The target is ComGD, a minor pilin of the Enterococcus competence type IV pilus.

Target sequence: VLAFSAWKNELAVYQFFSQFEKRIYSTQKIAIVNQIQTGFYWNSEENQIIFHVPNPDKINWEVLDIPDEFTLKRHASITFAAGTGNESSLKAYQFYWEEKGQTITYQFQMGSGRYTKRIE

Starting antibody Fv (chains numbered sequentially; H: marks heavy, L: light, and target residues are unprefixed): VH: QVHLVQSGSELKKPGASVKVSCKASGYTFTPKLHKWVRQAPGQGLEWMGWIRKTGRQTAYAQGFTGRFVFSLDTSVDTAFLEISSLKTEDTGIYYCATIFKIPKDGSGESSQLLEVWGRGTLVTVSS VL: QSVLTQPPSASGTPGQSVNISCSGSSSDGKIPFVYWYQQLPGTAPKLLIYRNDVRESGVPDRFSGSKSDTSASLAISGLRSEDEADYYCATEDVELDVTLFGGGTKLTVL

Backbone model:
């Protein structure tokens, strides 16, 4: 029972990062394809990532809850420019995984909107 | 039913300290975050900051980064606000609020937010 | 540094509708998710609306929220005398991780 619960928690954590990466990609692509500004930021009180992904017909907001296993050590408001999808600032998201003592860092590169991911 | 119990009114002199408690009870969902709000007499609400159980992460609003300290005792599900070197302008009602996430039955939906407030603790600082 | 602006007062008669506005003055004019609170005389605040337009549990559907990029509005339809209260909007300054309350609007039901 305890081993099963621990395994389910780890799976939820890996699924979170998969969803986070997928939504970063789609959010950037919408800025390019739909020629509109998009982005994402941390809603600290609810501990969630908010993706602002408007489309021609309406403004959409997508919510991704952060698992309780993580402390968000670094964050920023990320903006993807209309048309290019570029982010002009050097920003990062850094998650500290309490149970494993690991830090997962998403480092955004200036001028591209792409990131590198490292686990340490 | 979820409710928050705050400690009773306090009458203090300038220079003293006070510790306000806020105990969550009656819940079936894990408390996620405790926040503190001040309301001076006849004034509006003033956000002070929050403390989260994970990592004991805190945030303090401008003006509350010095003499104000948030803490948790998770063994008794109690959040604390300690104010040191009290000043007369610290007089007011101090509210705690606790955020709970209500588990979803289906997948793909964000957790429902439940935010519960205590009745407030009056702190009076008078010479 | 962001500021949320609310009218200091609003009024209506029983059965009418009223809107309470909330606007930001940030550099890009955008405000994140807006939350609405009710504070009845002599009581603690109570969350009415979160994430712009989602009603908290137990809040009647005559309370509704709406938002544009730069402003938000709380609508109260079918006014009742028990709706006489102070109403606050709130939003997060996502750069500083702090919440900002508006100055509050005193609603009088005549």
């Amino acid at each position: 029972v305890l081993a099963f619960s621990a395994w389910k928690n780890e799976l939820a954590v890996y699924q979170f990062f998969s969803q986070f990466e997928k939504r970063i990609y789609s959010t950037q692509k919408i800025a390019i394809v739909n020629q509109i500004q998009t982005g994402f930021y941390w809603n600290s009180e609810e501990n969630q990532i908010i993706f602002h992904v408007p489309n021609p017909d309406k403004i959409n907001w997508e919510v991704l809850d952060i698992p309780d296993e993580f402390t968000l050590k670094r964050h920023a408001s990320i903006t993807f420019a209309a048309g290019t999808g570029n982010e002009s600032s050097l920003k990062a998201y850094q998650f500290y995984w309490e149970e494993k003592g690991q830090t997962i860092t998403y480092q955004f590169q200036m001028g591209s909107g792409r990131y590198t991911k490292r686990i340490e | 039913q979820v409710h928050l119990v705050q400690s009773g009114s306090e009458l203090k002199k300038p220079g003293a300290s006070v510790k306000v408690s806020c105990k969550a009870s009656g819940y079936t969902f894990t408390p996620k975050l405790h926040k503190w709000v001040r309301q001076a007499p006849g004034q509006g609400l003033e956000w002070m900051g929050w403390i989260r159980k994970t990592g004991r992460q805190t945030a303090y609003a401008q003006g509350f980064t010095g003499r104000f300290v948030f803490s948790l005792d998770t063994s008794v599900d109690t959040a604390f606000l300690e104010i040191s070197s009290l000043k007369t302008e610290d007089t007011g009602i101090y509210y705690c609020a606790t955020i709970f996430k209500i588990p979803k039955d289906g997948s793909g939906e964000s957790s429902q937010l439940l935010e519960v407030w205590g009745r407030g603790t009056l702190v009076t600082v008078s010479s | 540094q962001s500021v949320l602006t609310q009218p200091p007062s609003a009024s209506g008669t029983p059965g009418q509708s009223v809107n309470i506005s909330c606007s930001g003055s940030s550099s890009d004019g955008k405000i994140p998710f807006v939350y609405w609170y009710q504070q009845l005389p002599g009581t603690a605040p109570k969350l009415l609306i979160y994430r712009n337009d989602v009603r908290e549990s137990g809040v009647p559907d005559r309370f509704s929220g709406s938002k544009s990029d730069t402003s938000a509005s709380l609508a109260i339809s079918g006014l009742r005398s028990e709706d006489e209260a102070d109403y606050y909007c709130a939003t997060e300054d996502v750069e500083l991780d702090v919440t900002l309350f508006g100055g509050g609007t005193k609603l009088t039901v005549l």

Every structure and outcome here is a computed prediction, with no binding measurements behind it.

What does H:K32R+L:F33W+L:N52F+L:V94N do to the starting design, our first incumbent? H:Lys32 forms a salt bridge with Asp68, and L:Phe33 rests against Ile50, Trp61 and Val63. L:Asn52 grazes Trp61, while L:Val94 meets Tyr41.

Result: The variant underperforms in silico and is dropped. H:Arg32 keeps the salt bridge, L:Trp33 trades Val63 for Asn43 and a backbone hydrogen bond to Tyr41, and L:Phe52 reaches Ile59. Elsewhere, L:Asp97 loses its hydrogen bond to His75, which may contribute.

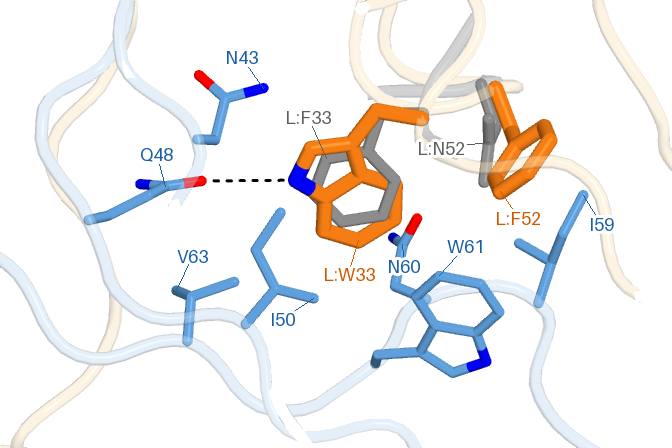
L:F33W and L:N52F near Ile50, Ile59 and Trp61, with old side chains gray, new ones orange and target residues blue. The close-ups each come from a single predicted structure, whose polar contacts are dashed; the discussion ignores those that don't recur across predictions.

How does H:Q57V+H:I99N+L:N52W+L:E92Y fare? H:Gln57 touches Thr71 and hydrogen-bonds to the Leu72 backbone, H:Ile99 lies against Glu45, and L:Asn52 skims Trp61. L:Glu92 contacts Asn43 and hydrogen-bonds to Ser44's side chain and backbone.

Result: It underperforms badly in silico, and no reliable binding arrangement is predicted. Replacing the hydrogen-bonding glutamine and glutamate is a plausible cause, but there are no trustworthy contacts to check.

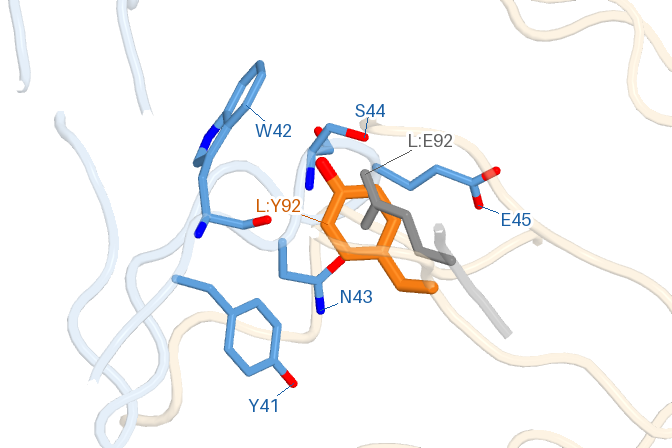
L:E92Y near Asn43, Ser44 and Glu45, with the variant overlaid on the incumbent's pose.

What about H:S111A alone? H:Ser111, in CDR-H3, hydrogen-bonds to Asp65 through its own backbone.

Result: Alanine outperforms serine in silico, giving a new incumbent. The backbone bond survives, since it needs no hydroxyl, and H:Lys101 now leans against Glu46. These small changes do not clearly explain the gain.

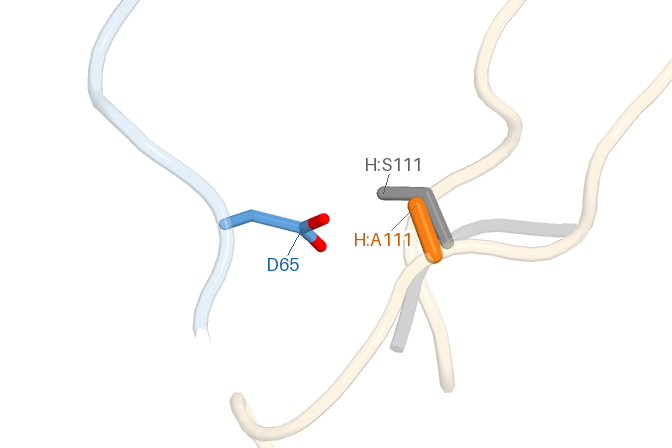
H:S111A beside Asp65.

Where does H:L33F+H:S110Y+L:E92F+L:T99V lead? H:Leu33 sits against Glu45 and H:Ser110 against Val63, while L:Glu92 and L:Thr99 hydrogen-bond to Ser44 and Glu45, respectively.

Result: This step underperforms by a wide margin in silico. The pose shifts, and although H:Phe33 still meets Glu45, H:Tyr110 finds no stable partner. L:Phe92 and L:Val99 cannot make side-chain hydrogen bonds, probably a poor match for this polar target loop.

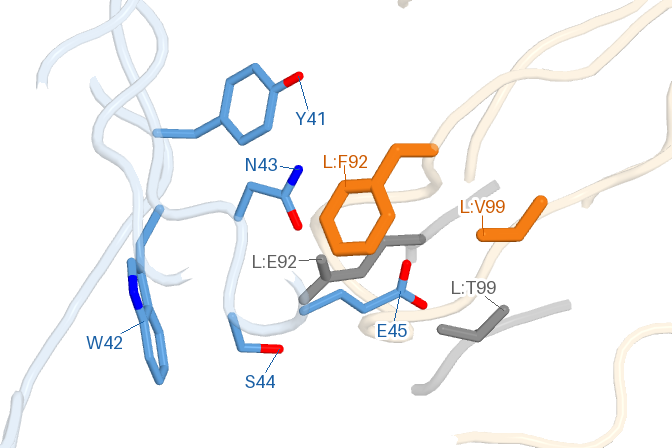
L:E92F and L:T99V around Asn43, Ser44 and Glu45.

What happens with H:S110A+H:A111S+L:I31L+L:P32G? H:Ser110 touches Val63, and H:Ala111, here returning to serine, has the backbone bond to Asp65. In CDR-L1, L:Ile31 has no lasting contact and L:Pro32 rests on Tyr41.

Result: The combination outperforms the incumbent in silico and replaces it. H:Ala110 stays against Val63, and H:Ser111 adds a side-chain hydrogen bond to Asp65. L:Leu31 remains unengaged, and L:Gly32 only brushes Tyr41. Serine lacked that extra bond in the starting design, so its value may depend on its neighbors, though no mutation can be credited alone.

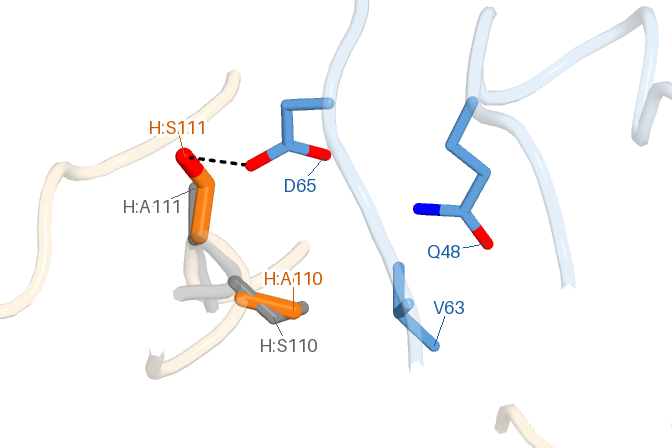
H:S110A and H:A111S near Gln48, Val63 and Asp65.

How does the interface respond to H:T54M+H:Q57H+H:L113H+L:D97L? H:Thr54 and H:Gln57 both touch Thr71 and hydrogen-bond to the backbones of Asp68 and Leu72, respectively. H:Leu113 grazes Glu46, while L:Asp97 contacts Trp42 and hydrogen-bonds to His75.

Result: In silico, it underperforms heavily. H:His113 settles against Glu46, but H:Met54 disengages, and H:His57 and L:Leu97 make only glancing contacts. The lost hydrogen bonds likely outweigh a new salt bridge between H:Lys101 and Glu46.

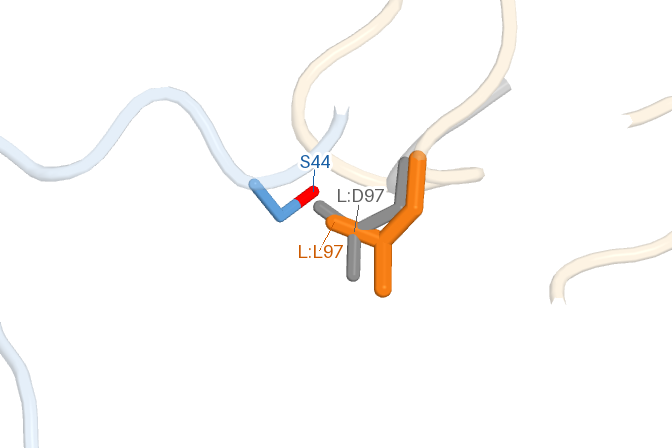
L:D97L near Ser44, with the incumbent overlaid on the new pose.

What is the effect of H:P31N? H:Pro31, in CDR-H1, makes no persistent contact with the target.

Result: The mutation underperforms in silico. Asparagine finds no partner either, and neighboring H:Lys32 loses its salt bridge to Asp68. Proline restricts backbone motion, so it may help hold that lysine in position.

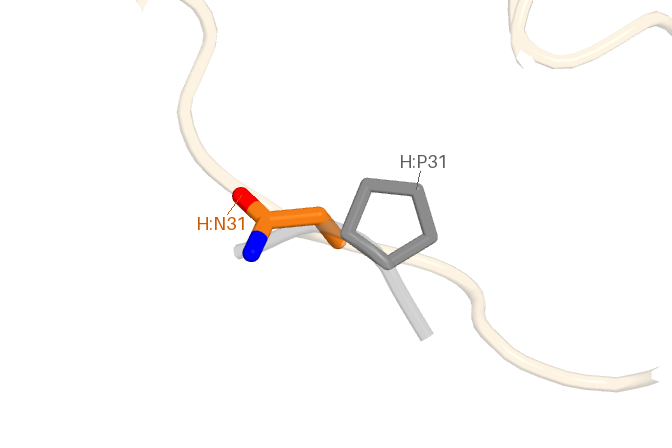
H:P31N, with no target residue close enough to draw.

And L:E95S? L:Glu95, in CDR-L3, only just reaches Ser77.

Result: The two designs perform about equally in silico, so the incumbent stays. Serine gives up the faint contact, suggesting that it contributes little.

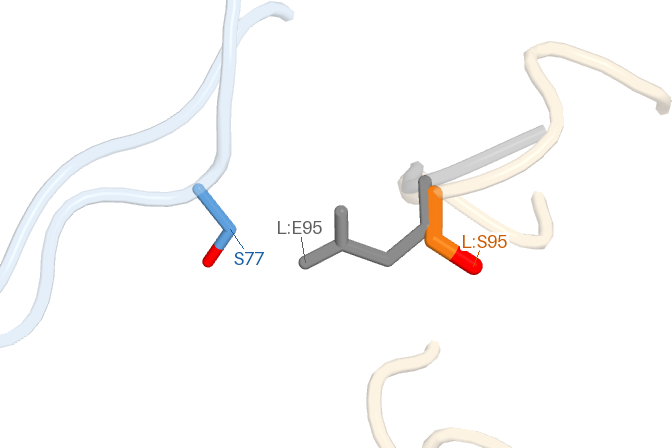
L:E95S near Ser77.

What comes of H:R52L+H:T54R+H:G55R+L:D53L? H:Arg52 hydrogen-bonds to the Ser44 and Glu45 backbones and touches Asn47. H:Thr54 engages Asp68 and Thr71, H:Gly55 skims Thr71 and Glu98, and L:Asp53 has no regular target partner.

Result: The set strongly underperforms in silico. H:Arg54 and H:Arg55 form salt bridges with Glu99 and Glu98, but H:Leu52 loses contact, and H:Leu33, H:Trp47 and H:Trp50 all release Glu45. New charge pairs apparently cannot make up for the disruption around Glu45.

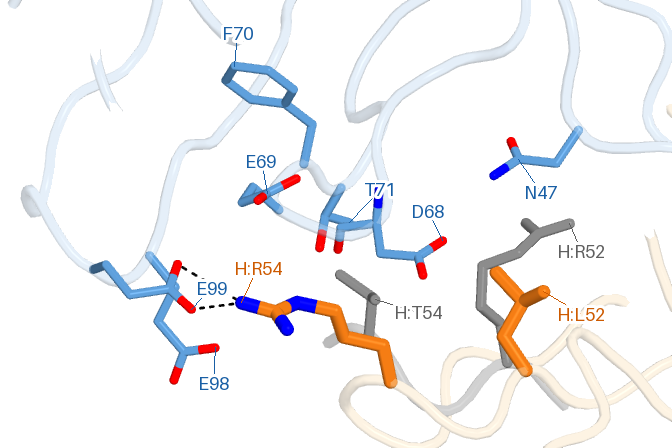
H:T54R and H:R52L with Asn47, Asp68, Glu69 and Glu99.

How does H:T54K+L:K30G+L:F33Q+L:D53N compare? H:Thr54 bonds to the Asp68 backbone, and L:Phe33 covers Ile50, Trp61 and Val63. L:Lys30 brushes Ser77, while L:Asp53 is unengaged.

Result: It underperforms the incumbent in silico. H:Lys54 exchanges the backbone bond for a salt bridge with Glu98. L:Gln33 gains a backbone hydrogen bond to Tyr41 but retains only Ile50 from the hydrophobic patch. Either trade could be costly.

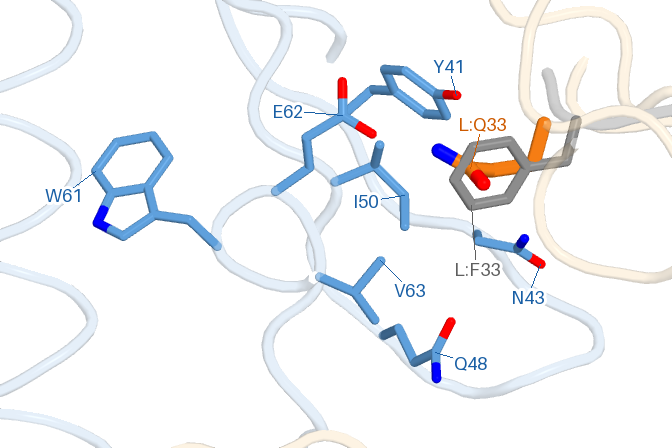
L:F33Q among Tyr41, Ile50, Trp61 and Val63.

What does L:F33N do by itself? It replaces the same ring over Ile50, Trp61 and Val63.

Result: Asparagine underperforms in silico, making only light contact with the patch. A small polar amide probably covers these nonpolar side chains less well than phenylalanine. The tryptophan and glutamine variants also fit a preference for phenylalanine, though both carry other mutations.

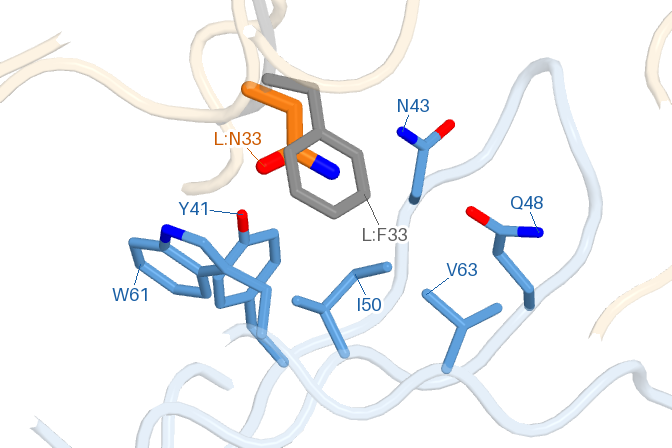
L:F33N facing Ile50, Trp61 and Val63.

What follows from L:D53P? L:Asp53 sits in CDR-L2 without consistently touching the target.

Result: Proline underperforms sharply in silico. It makes no stable contact either, but L:Tyr35 stops packing against Glu46, and H:Glu115 sits near the like-charged Glu45. Proline may distort the loop and unsettle its surroundings, though the contacts hardly explain so large a drop.

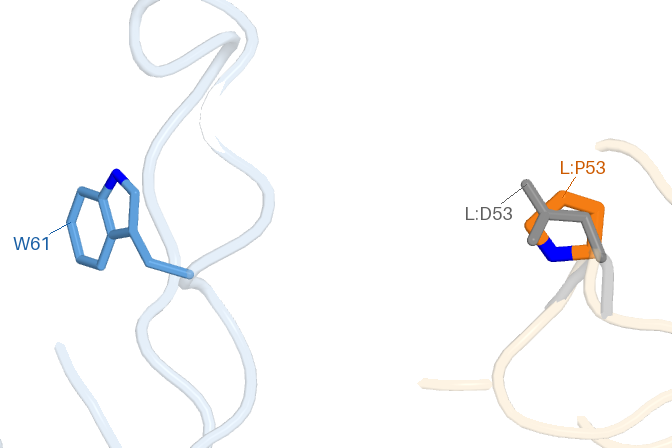
L:D53P near Trp61.

How does H:L33D play out? H:Leu33, in CDR-H1, lies against Glu45.

Result: In silico, this mutation underperforms severely. H:Asp33 fails to engage the target, H:Trp50 loses Glu45, and H:Lys53 takes over the Asp68 salt bridge from H:Lys32. Repulsion between the new carboxylate and Glu45 is a likely cause, along with the lost packing.

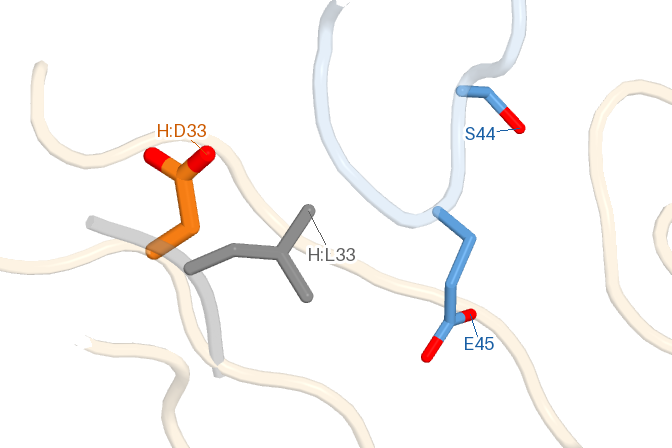
H:L33D beside Ser44 and Glu45.

What about H:I99K+H:A110I+H:S111T+L:D97T? H:Ile99 contacts Glu45, H:Ala110 contacts Val63, and H:Ser111 hydrogen-bonds to Asp65. L:Asp97 meets Trp42 and hydrogen-bonds to His75.

Result: The step underperforms in silico. H:Lys99 merely grazes Glu46, H:Ile110 and H:Thr111 lose their partners, and L:Thr97 touches His75 without the hydrogen bond. The larger side chains may fit poorly in this stretch of CDR-H3, consistent with the disengaged H:Tyr110 seen earlier.

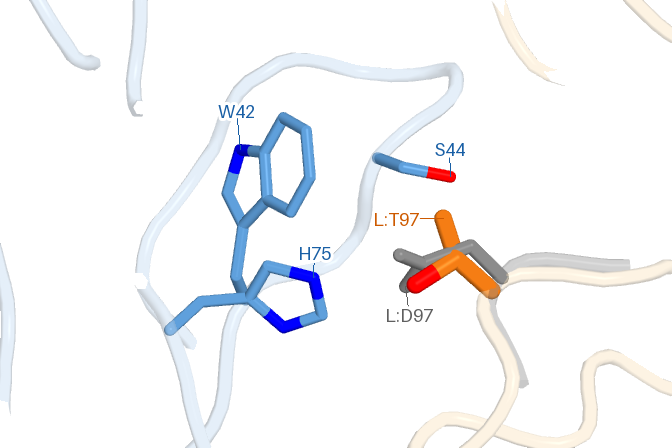
L:D97T near Trp42, Ser44 and His75.

The best design overall comes from the fifth step and outperforms the start in silico. With H:Ser111 restored, its net mutations are H:S110A+L:I31L+L:P32G.

Final sequence: VH: QVHLVQSGSELKKPGASVKVSCKASGYTFTPKLHKWVRQAPGQGLEWMGWIRKTGRQTAYAQGFTGRFVFSLDTSVDTAFLEISSLKTEDTGIYYCATIFKIPKDGSGEASQLLEVWGRGTLVTVSS VL: QSVLTQPPSASGTPGQSVNISCSGSSSDGKLGFVYWYQQLPGTAPKLLIYRNDVRESGVPDRFSGSKSDTSASLAISGLRSEDEADYYCATEDVELDVTLFGGGTKLTVL

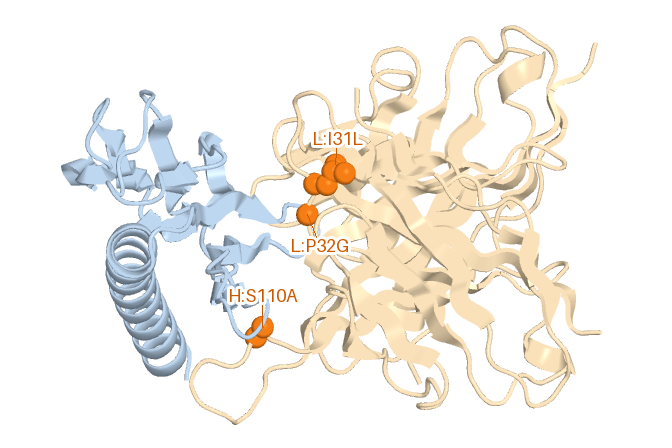
The final complex, with the target pale blue, the binder pale orange and side chains that differ from the start as orange spheres.

The predictions favor a binder that surrounds the target's Ser44–Glu46 loop with complementary chemistry. Positive H:Lys35 and L:Arg51 pair with its glutamates, while H:Trp47, H:Arg52, H:Lys101, L:Tyr35, L:Glu92 and L:Thr99 supply hydrogen bonds. H:Leu33, H:Trp50 and H:Ile99 add nonpolar packing against Glu45.

Around that center, they favor aromatic L:Phe33 on the hydrophobic patch, small H:Ala110 and H:Ser111 beside Val63 and Asp65, and positive H:Lys32 and H:Lys101 opposite Asp68 and Asp65. The best design also keeps the hydrogen bonds of H:Thr54, H:Gln57 and L:Asp97, although these positions are only tested in combinations.

They disfavor an acid in place of H:Leu33, bulky or nonpolar replacements for hydrogen-bonding residues, and new salt bridges gained at the expense of the Glu45 contacts. Loop residues with no target partner also deserve care: both removing H:Pro31 and introducing L:Pro53 are predicted to make the design worse.